# Minibinder design against a Bacteroidota NAD(P)-binding domain-containing protein

Target sequence: MNDKIAILIGATGATGSELLIQLLNDPYFSSVVVLTRRAIDLAHPKLQFHIVDFDNTTSWSHLVKGDVLFSTLGTTLRVAKSTANQFKIDYTYQYQVAKAASDNGVNTYVLVSSYGANENSFFFYPKTKGKLDADVQKLSFKQIHIFRPGILQRQPSKLRPVEKISILIINALNKLGLLMKQKPMPVGLLAEKMILVAKKQDAVKTQIHNLNTIFSI

Starting binder: SEEKEEFELLLKILKALYELMNDGSSSSGSSDDDDEAVETLFMIVLDYVKQVYGYSDEQIKEMMEAL

Predicted structure:
């Protein structure tokens, strides 16, 4: 089928920008609807983007219509300036868009979460990610895919210094008894896997894709 | 003991990562992509410490802050 509508939030982030390019080039989708806080410098016949105030739900909730919602919004404390603002971007906006999509009859939801997401954590970041993971599963989507990647590689041919150091530390820990081997995941590969699962129908409503599972999709 | 020395090193790593994550300055010298990688690394090391040493998040946070 080549008439599906993708809805995307987080299109300006590392994963979201790669995902947008792949969605626009995929014949399965006839349209890509982007909700964003900032303008994007991209034009394409399939692209419909809307600059929205996420704090004003009634101004945008009617736009969240289609077949698949891709949710890749996120920030850090440094960018958000406060944990309250980080919570709004990482949790509140994503949940409200997912709720609107569910209410509008969108059948498939695809979320980028994080390794170690845990709604019971005492730490802000894993707790926030875990809370979103848990709450979106309560919505009435037919299919839910939650991706929990580890270290992401943003440059296709080289690791950034922080990525190299992270893998060195992880490999040292693995020598001490962890079974899971971390390897960097290119953002393009993550986007490809997200699109691949979005095209499938499965008897199981919710699938959580941890690092090893993602590579094998 | 060797296990005590390892644990103390891991706490120092967690503290350093936590402080990098909670630096609210836009002039810190790290990029947004670096911030995300630091957050992910913190989560991986935290999970390792919890699995191996059996401490809770609250205990680890308290011990990190006491350093």
């Amino acid at each position: 089928m080549n008439d599906k509508i993708a809805i995307l939030i987080g299109a300006t982030g590392a994963t979201g920008s790669e995902l947008l390019i792949q969605l626009l080039n995929d014949p399965y989708f006839s349209s890509v609807v982007v909700l964003t806080r900032r303008a994007i410098d991209l034009a394409h016949p399939k692209l419909q983007f809307h600059i929205v105030d996420f704090d004003n739900t009634t101004s945008w909730s009617h736009l969240v219509k289609g077949d698949v919602l891709f949710s890749t919004l996120g920030t850090t404390l440094r960018v958000a300036k406060s944990t309250a603002n980080q919570f709004k971007i990482d949790y509140t906006y994503q949940y409200q868009v997912a709720k609107a999509a569910s209410d509008n009859g969108v059948n498939t939801y695809v979320l980028v979460s994080s390794y170690g997401a845990n709604e019971n954590s005492f730490f802000f970041y894993p707790k926030t990610k875990g809370k979103l993971d848990a709450d979106v599963q309560k919505l009435s989507f037919k299919q839910i895919h939650i991706f929990r990647p580890g270290i992401l590689q943003r440059q296709p041919s080289k690791l950034r210094p922080v990525e190299k150091i992270s893998i060195l530390i992880i490999n040292a820990l693995n020598k001490l008894g962890l079974l899971m081997k971390q390897k960097p995941m290119p953002v393009g590969l993550l986007a490809e896997k997200m699109i691949l699962v979005a095209k499938k129908q499965d008897a199981v409503k919710t699938q959580i894709h941890n690092l090893n599972t993602i590579f094998s999709i | 003991s060797e296990e005590k020395e390892e644990f103390e090193l891991l706490l120092k790593i967690l503290k350093a990562l936590y402080e990098l994550m909670n630096d609210g300055s836009s002039s810190s010298g790290s990029s947004d992509d670096d911030d995300e990688a630091v957050e992910t690394l913190f989560m991986i090391v935290l999970d390792y410490v919890k699995q191996v040493y059996g401490y809770s998040d609250e205990q680890i946070k308290e011990m990190m802050e006491a350093l």

All structures and binding changes described here were predicted by computation, not observed experimentally.

## Candidate 1: p.Ser26Glu, p.Asp35Tyr, p.Leu41Val, p.Glu58Phe

For these four mutations, predicted binding was weakened relative to the starting design, which remained the parent (the best design so far). In binder helix 2, Tyr35 still lay against target Thr76 and Arg78 but lacked aspartate's hydrogen bond and salt bridge to them. The shorter Val41 left target Ser166 and Ile169 for Ile151, while Phe58 kept the contact with target Phe122.

Loop residue Glu26 paired with target Arg78, but binder Ser31 and Asp32 lost their bonds to it. Disrupting this polar network may have contributed, although no mutation was isolated.

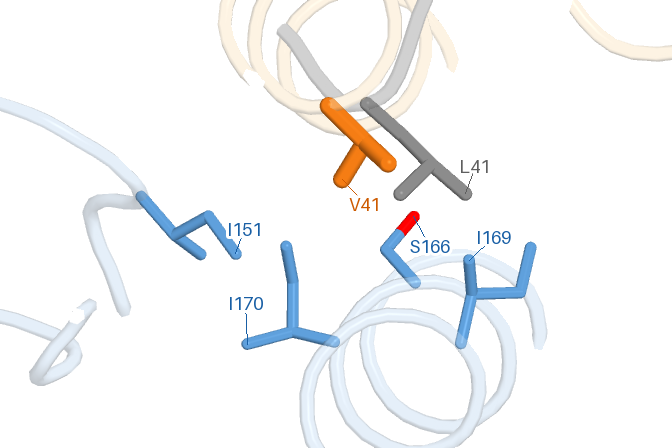
Binder p.Leu41Val, with the old side chain gray, the new one orange, and target Ile151, Ser166, Ile169 and Ile170 blue. In every panel, a dashed line is a polar contact in that particular model; the text counts only contacts that most of the models share.

## Candidate 2: p.Tyr48Leu, p.Asp57Tyr

The bottom line on this pair was far poorer predicted binding, and the parent stayed. Binder Tyr48 had rested against target Leu173 and Leu178, and Asp57 in helix 3 had hydrogen-bonded to target Ser121 and the Phe122 backbone. The mutant could not be placed reliably, so shorter reach at 48 and excess bulk at 57 were only possible causes.

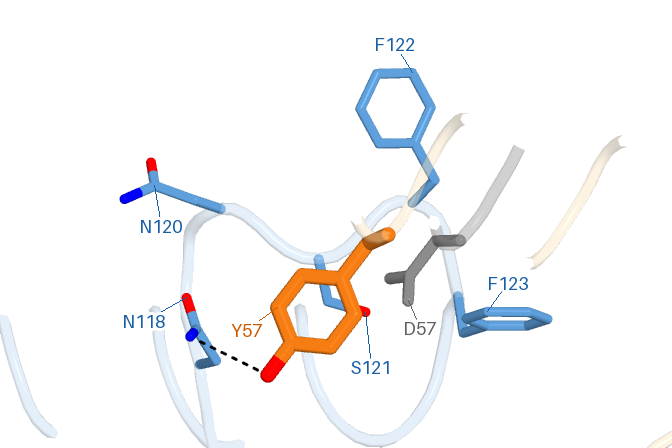
Binder p.Asp57Tyr near target Ser121, Phe122 and Phe123.

## Candidate 3: p.Asp32Glu

When p.Asp32Glu was modeled, the complex was stabilized, and this candidate became the parent. At the start of binder helix 2, Asp32 had formed a salt bridge with target Arg78. Glu32 instead hydrogen-bonded to target Thr75 and touched Val79, presumably helped by its extra methylene. Binder Ser31 also gained a hydrogen bond to target Arg160.

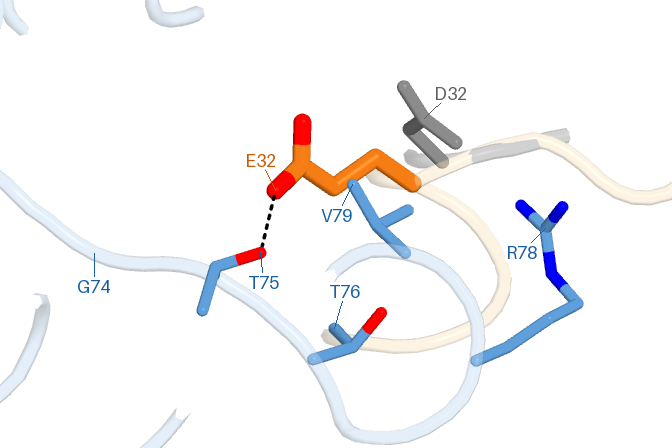
Binder p.Asp32Glu beside target Thr75, Arg78 and Val79.

## Candidate 4: p.Asp33Glu, p.Met43Gln

The predicted binding outlook for these helix 2 mutations was positive, and both were carried forward. Glu33 preserved the salt bridge to target Arg154 and also reached Ala14. Met43 had touched target Gly116, Tyr125 and Pro126, whereas the more polar Gln43 sat against Tyr115 and Pro126.

Binder Leu10 and Glu39 lost contact with target Leu173 and Thr76, respectively. This mixed exchange did not clearly explain the gain.

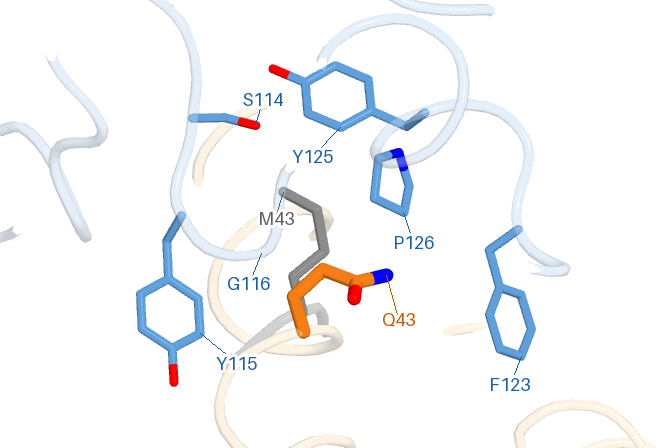
Binder p.Met43Gln among target Tyr115, Gly116, Tyr125 and Pro126.

## Candidate 5: p.Asp34Met

In the binder, p.Asp34Met was predicted to weaken binding, and it was dropped. Methionine maintained this helix 2 position's contact with target Val162 but could not replace the salt bridge to Arg160. The charge pair probably mattered more than a contact gained between binder Asn22 and target Leu77.

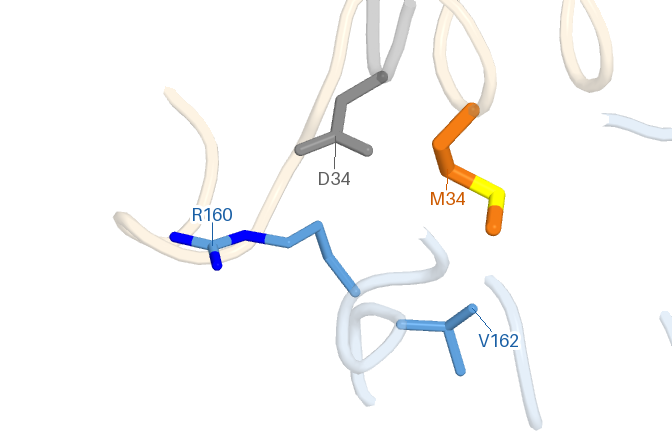
Binder p.Asp34Met with target Arg160 and Val162.

## Candidate 6: p.Ser31Thr

With p.Ser31Thr introduced, computed affinity held about steady, and the parent kept serine. Either loop residue hydrogen-bonded to target Arg78 through its backbone, which probably made the added methyl group unimportant.

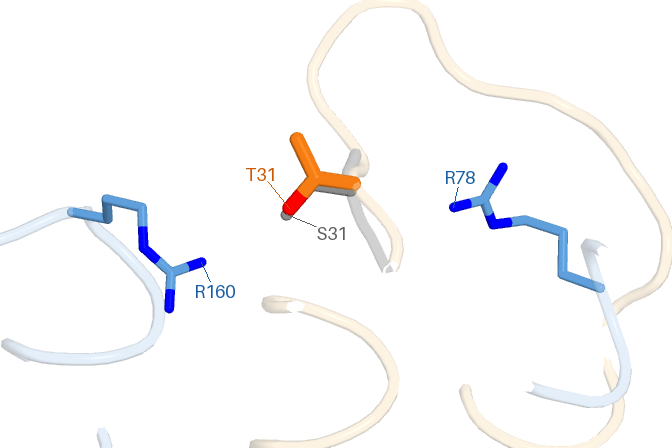
Binder p.Ser31Thr near target Arg78 and Arg160.

## Candidate 7: p.Ser31Met, p.Phe42Glu, p.Gln43Arg, p.Ile44Val

The computed call on this set was greatly weakened binding relative to the parent, which was retained. No dependable bound arrangement emerged. In the parent, Ser31 had made its backbone bond, Phe42 had met target Phe123, Gln43 target Tyr115 and Pro126, and Ile44 target Tyr115 and Gln182. Placing charges against this largely aromatic surface while shortening residue 44 plausibly spoiled the fit.

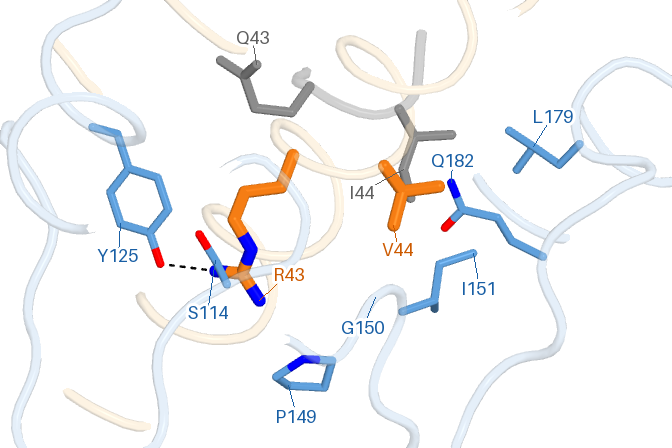
Binder p.Gln43Arg and p.Ile44Val with target Tyr125, Ile151 and Gln182.

## Candidate 8: p.Gln43Phe, p.Ile44Gln, p.Leu46Phe, p.Asp47Lys

These helix 2 mutations gave much poorer predicted binding, and none was kept. Binder Gln43, Ile44 and Asp47 had all touched target Tyr115, with Asp47 hydrogen-bonding to it, while Leu46 had adjoined target Phe123. Larger rings, a polar residue at 44 and a charge reversal could each have upset this patch, but the modeled placement was too uncertain to show new contacts.

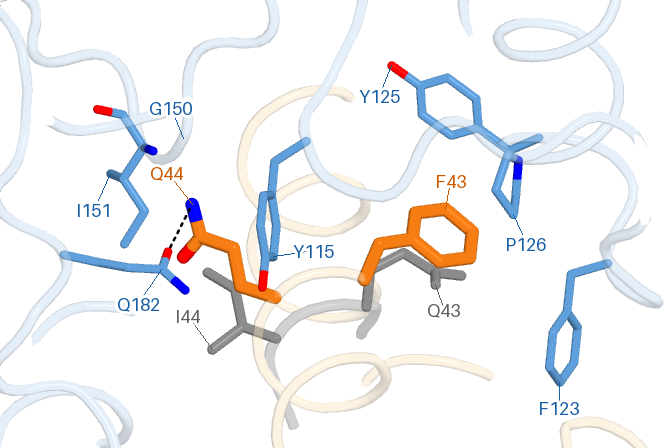
Binder p.Ile44Gln and p.Gln43Phe near target Tyr115, Pro126, Ile151 and Gln182.

## Candidate 9: p.Ser30Arg, p.Glu33Lys, p.Val38Phe, p.Tyr48Phe

When these mutations were modeled, the complex was strongly destabilized, so the parent stood. Lys33 replaced the salt bridge to target Arg154 with a close approach of positive charges. Loop residue Arg30 made a backbone hydrogen bond to target Arg78, which serine had only grazed, but also brought like charges together.

Phe38 increased contact with target Val162, and Phe48 retained target Leu173, Leu176 and Leu178. Repulsion was therefore the likeliest explanation, though it was not tested separately.

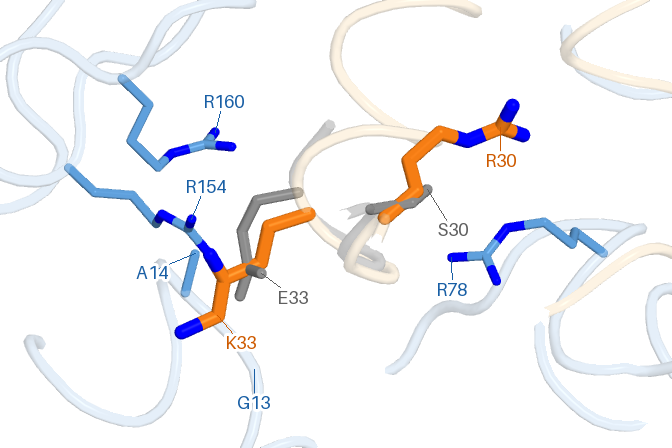
Binder p.Glu33Lys and p.Ser30Arg with target Ala14, Arg78, Arg154 and Arg160.

## Candidate 10: p.Glu32Asp, p.Thr40Val

The predicted outlook for this pair was roughly neutral, and neither mutation was adopted. Asp32 traded the hydrogen bond to target Thr75 for a salt bridge to Arg78, still touching Val79. Val40, similar in shape to threonine, stayed against target Gly150 and Ile151.

Because glutamate at 32 had been favored alone, something may have offset its reversal. Possibilities included Val40, a new hydrogen bond from binder Glu36 to target Tyr125, and contact between binder Met64 and target Phe123.

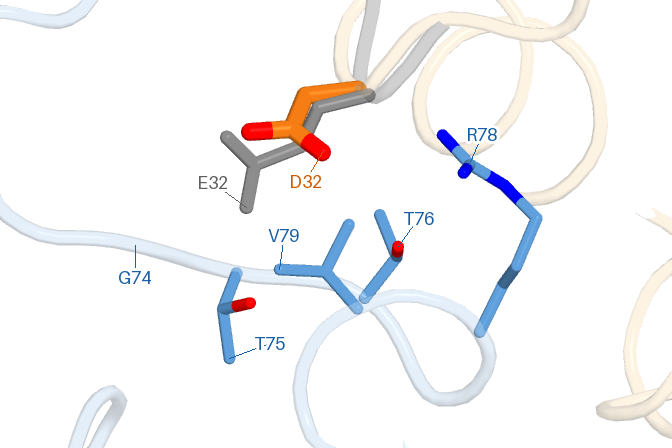
Binder p.Glu32Asp beside target Thr75, Arg78 and Val79.

## Candidate 11: p.Ala37Leu, p.Val38Ile

Together, these helix 2 mutations strengthened predicted binding and entered the parent. Ala37 had scarcely reached target Ile151 and Val162, whereas Leu37 settled against both and Glu163. Ile38 firmed up a marginal contact with target Val162. The larger hydrophobic side chains apparently filled spare room at the interface.

Farther along, binder Ile44 gained contact with target Ile170, and binder Gln51 hydrogen-bonded to the target backbone at Gly177 and Leu179.

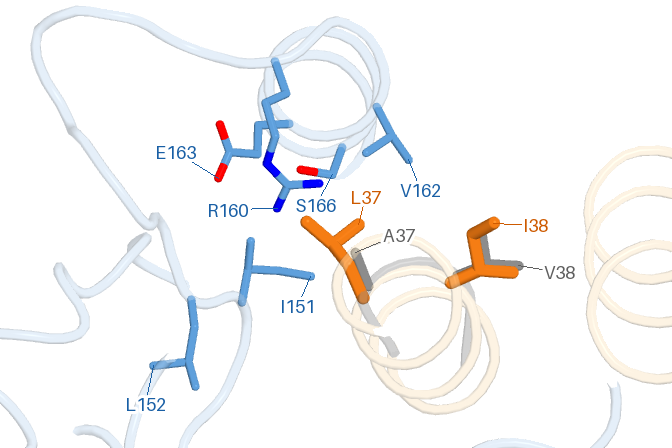
Binder p.Ala37Leu and p.Val38Ile with target Ile151, Val162, Glu163 and Ser166.

## Candidate 12: p.Leu17Ala, p.Asp23Ser

With these mutations introduced, expected affinity stayed about level, and the parent was unchanged. Position 17 in binder helix 1 had no lasting target contact in either form, and loop residue Ser23 gave up only a glancing approach to target Arg78. Both probably lay too far out to matter much.

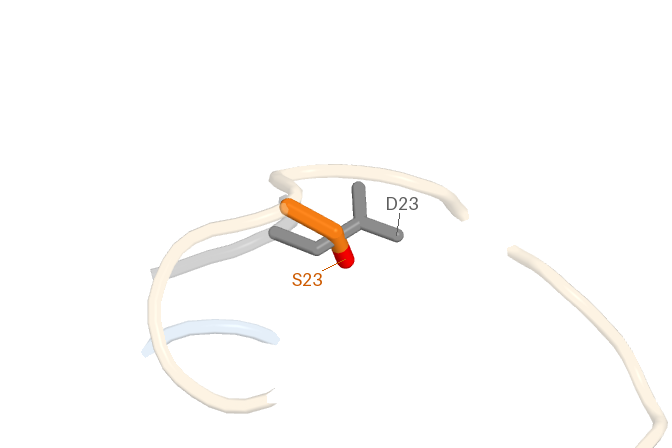
Binder p.Asp23Ser, with no target residue close enough to be drawn.

## Candidate 13: p.Asp57Glu, p.Lys61His

For this helix 3 pair, predicted binding improved relative to the parent, and both mutations were kept. Glu57 preserved the hydrogen bond to the target Phe122 backbone and engaged Ser121, a bond that Asp57 had made initially but lacked in this parent. Its packing shifted from target Phe122 to Ser121 while retaining Phe123.

His61, like lysine, lay against target Phe122 and Phe123, and binder Glu32 lost some contact with target Thr75. Either glutamate's reach or histidine's ring against the aromatic pair could have helped.

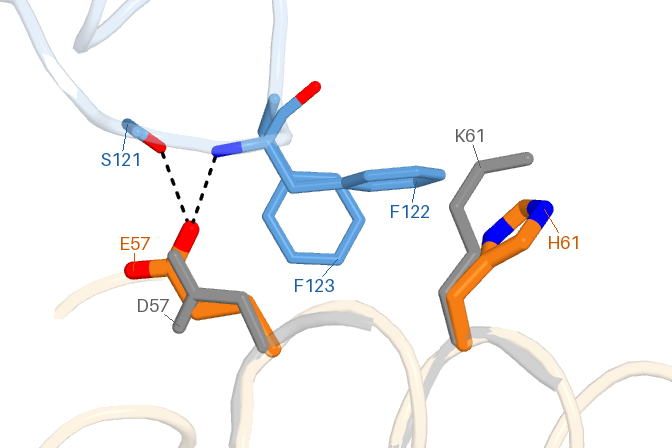
Binder p.Asp57Glu and p.Lys61His beside target Ser121, Phe122 and Phe123.

## Candidate 14: p.Leu20Ile, p.Asp23Ser

The net result of these mutations was essentially unaffected predicted binding, so the parent stayed. Neither leucine nor isoleucine at position 20 in binder helix 1 engaged the target consistently. Ser23 merely brushed target Arg78, and binder Glu32 regained its packing against target Thr75 without evident benefit.

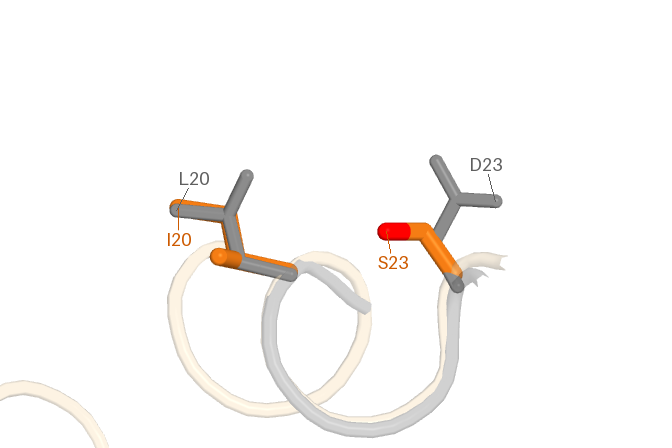
Binder p.Asp23Ser and p.Leu20Ile, with no target residue near enough to appear.

## Candidate 15: p.Asp23Ser, p.Gly24Thr, p.Ser26Asp, p.Ser30Phe

When these loop mutations were modeled, the complex was stabilized, and all were carried forward. Gly24 had only skimmed target Arg78, whereas Thr24 met Leu77 and Lys81 and bonded to the latter through its own backbone. Asp26 formed salt bridges with target Arg78 and Lys81, where serine had held no stable contact. Phe30 kept the backbone bond to target Arg78 and reached Val162.

Binder Leu37 added target Ser166, while binder Glu33 lost packing against target Arg154 but kept the salt bridge. A better-anchored loop probably explained the gain. Ser23, still marginal and previously part of two neutral candidates, seemed the least likely contributor.

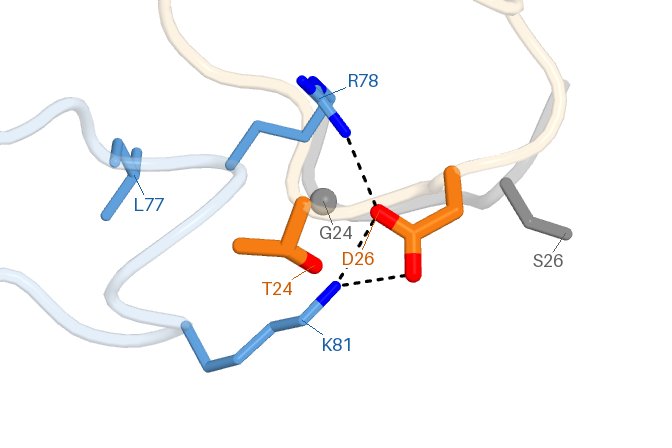
Binder p.Gly24Thr and p.Ser26Asp with target Leu77, Arg78 and Lys81.

## The resulting design

Candidate 15, which also carried the mutations of candidates 3, 4, 11 and 13, was the best overall. Its predicted binding was far better than the starting design's, and its interface was modeled with confidence.

Final binder: SEEKEEFELLLKILKALYELMNSTSDSSGFSEEDDELIETLFQIVLDYVKQVYGYSEEQIHEMMEAL

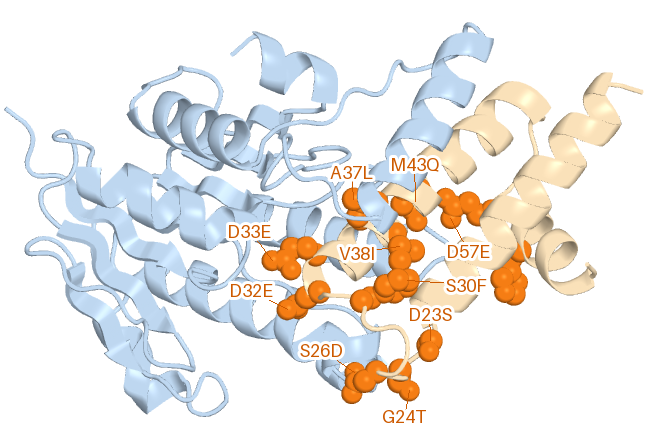
The final complex, with the target pale blue, the binder pale orange and side chains that differ from the start as orange spheres.

## What this target wants from a binder

The predictions favored acidic side chains facing the target's basic patch: binder Asp26 at Arg78 and Lys81, Glu33 at Arg154, Asp34 at Arg160 and Asp35 at Arg78. Glutamate was preferred at binder position 32 when tested alone, reaching target Thr75. In the preceding loop, a set including Thr24 and Phe30 was favored.

Along helix 2, the favored design placed aliphatic Leu37, Ile38, Leu41 and Ile44 over the target surface around Ile151, Val162, Ile169 and Ile170, with Tyr48 against target Leu173, Leu176 and Leu178. The binder's polar Gln43 and Asp47 met target Tyr115. Binder Tyr18, Phe42, Leu46, His61 and Met64 surrounded target Phe123 with rings and nonpolar groups, while binder Glu57 hydrogen-bonded to target Ser121 and the Phe122 backbone.

The predictions argued against losing the acid at binder position 34. Less certainly, because these mutations came in groups, they disfavored positive charges at 30 and 33, extensive changes of charge and size across 42–47, and leucine at 48 combined with tyrosine at 57. Changes at positions with little side-chain contact offered no clear predicted gain.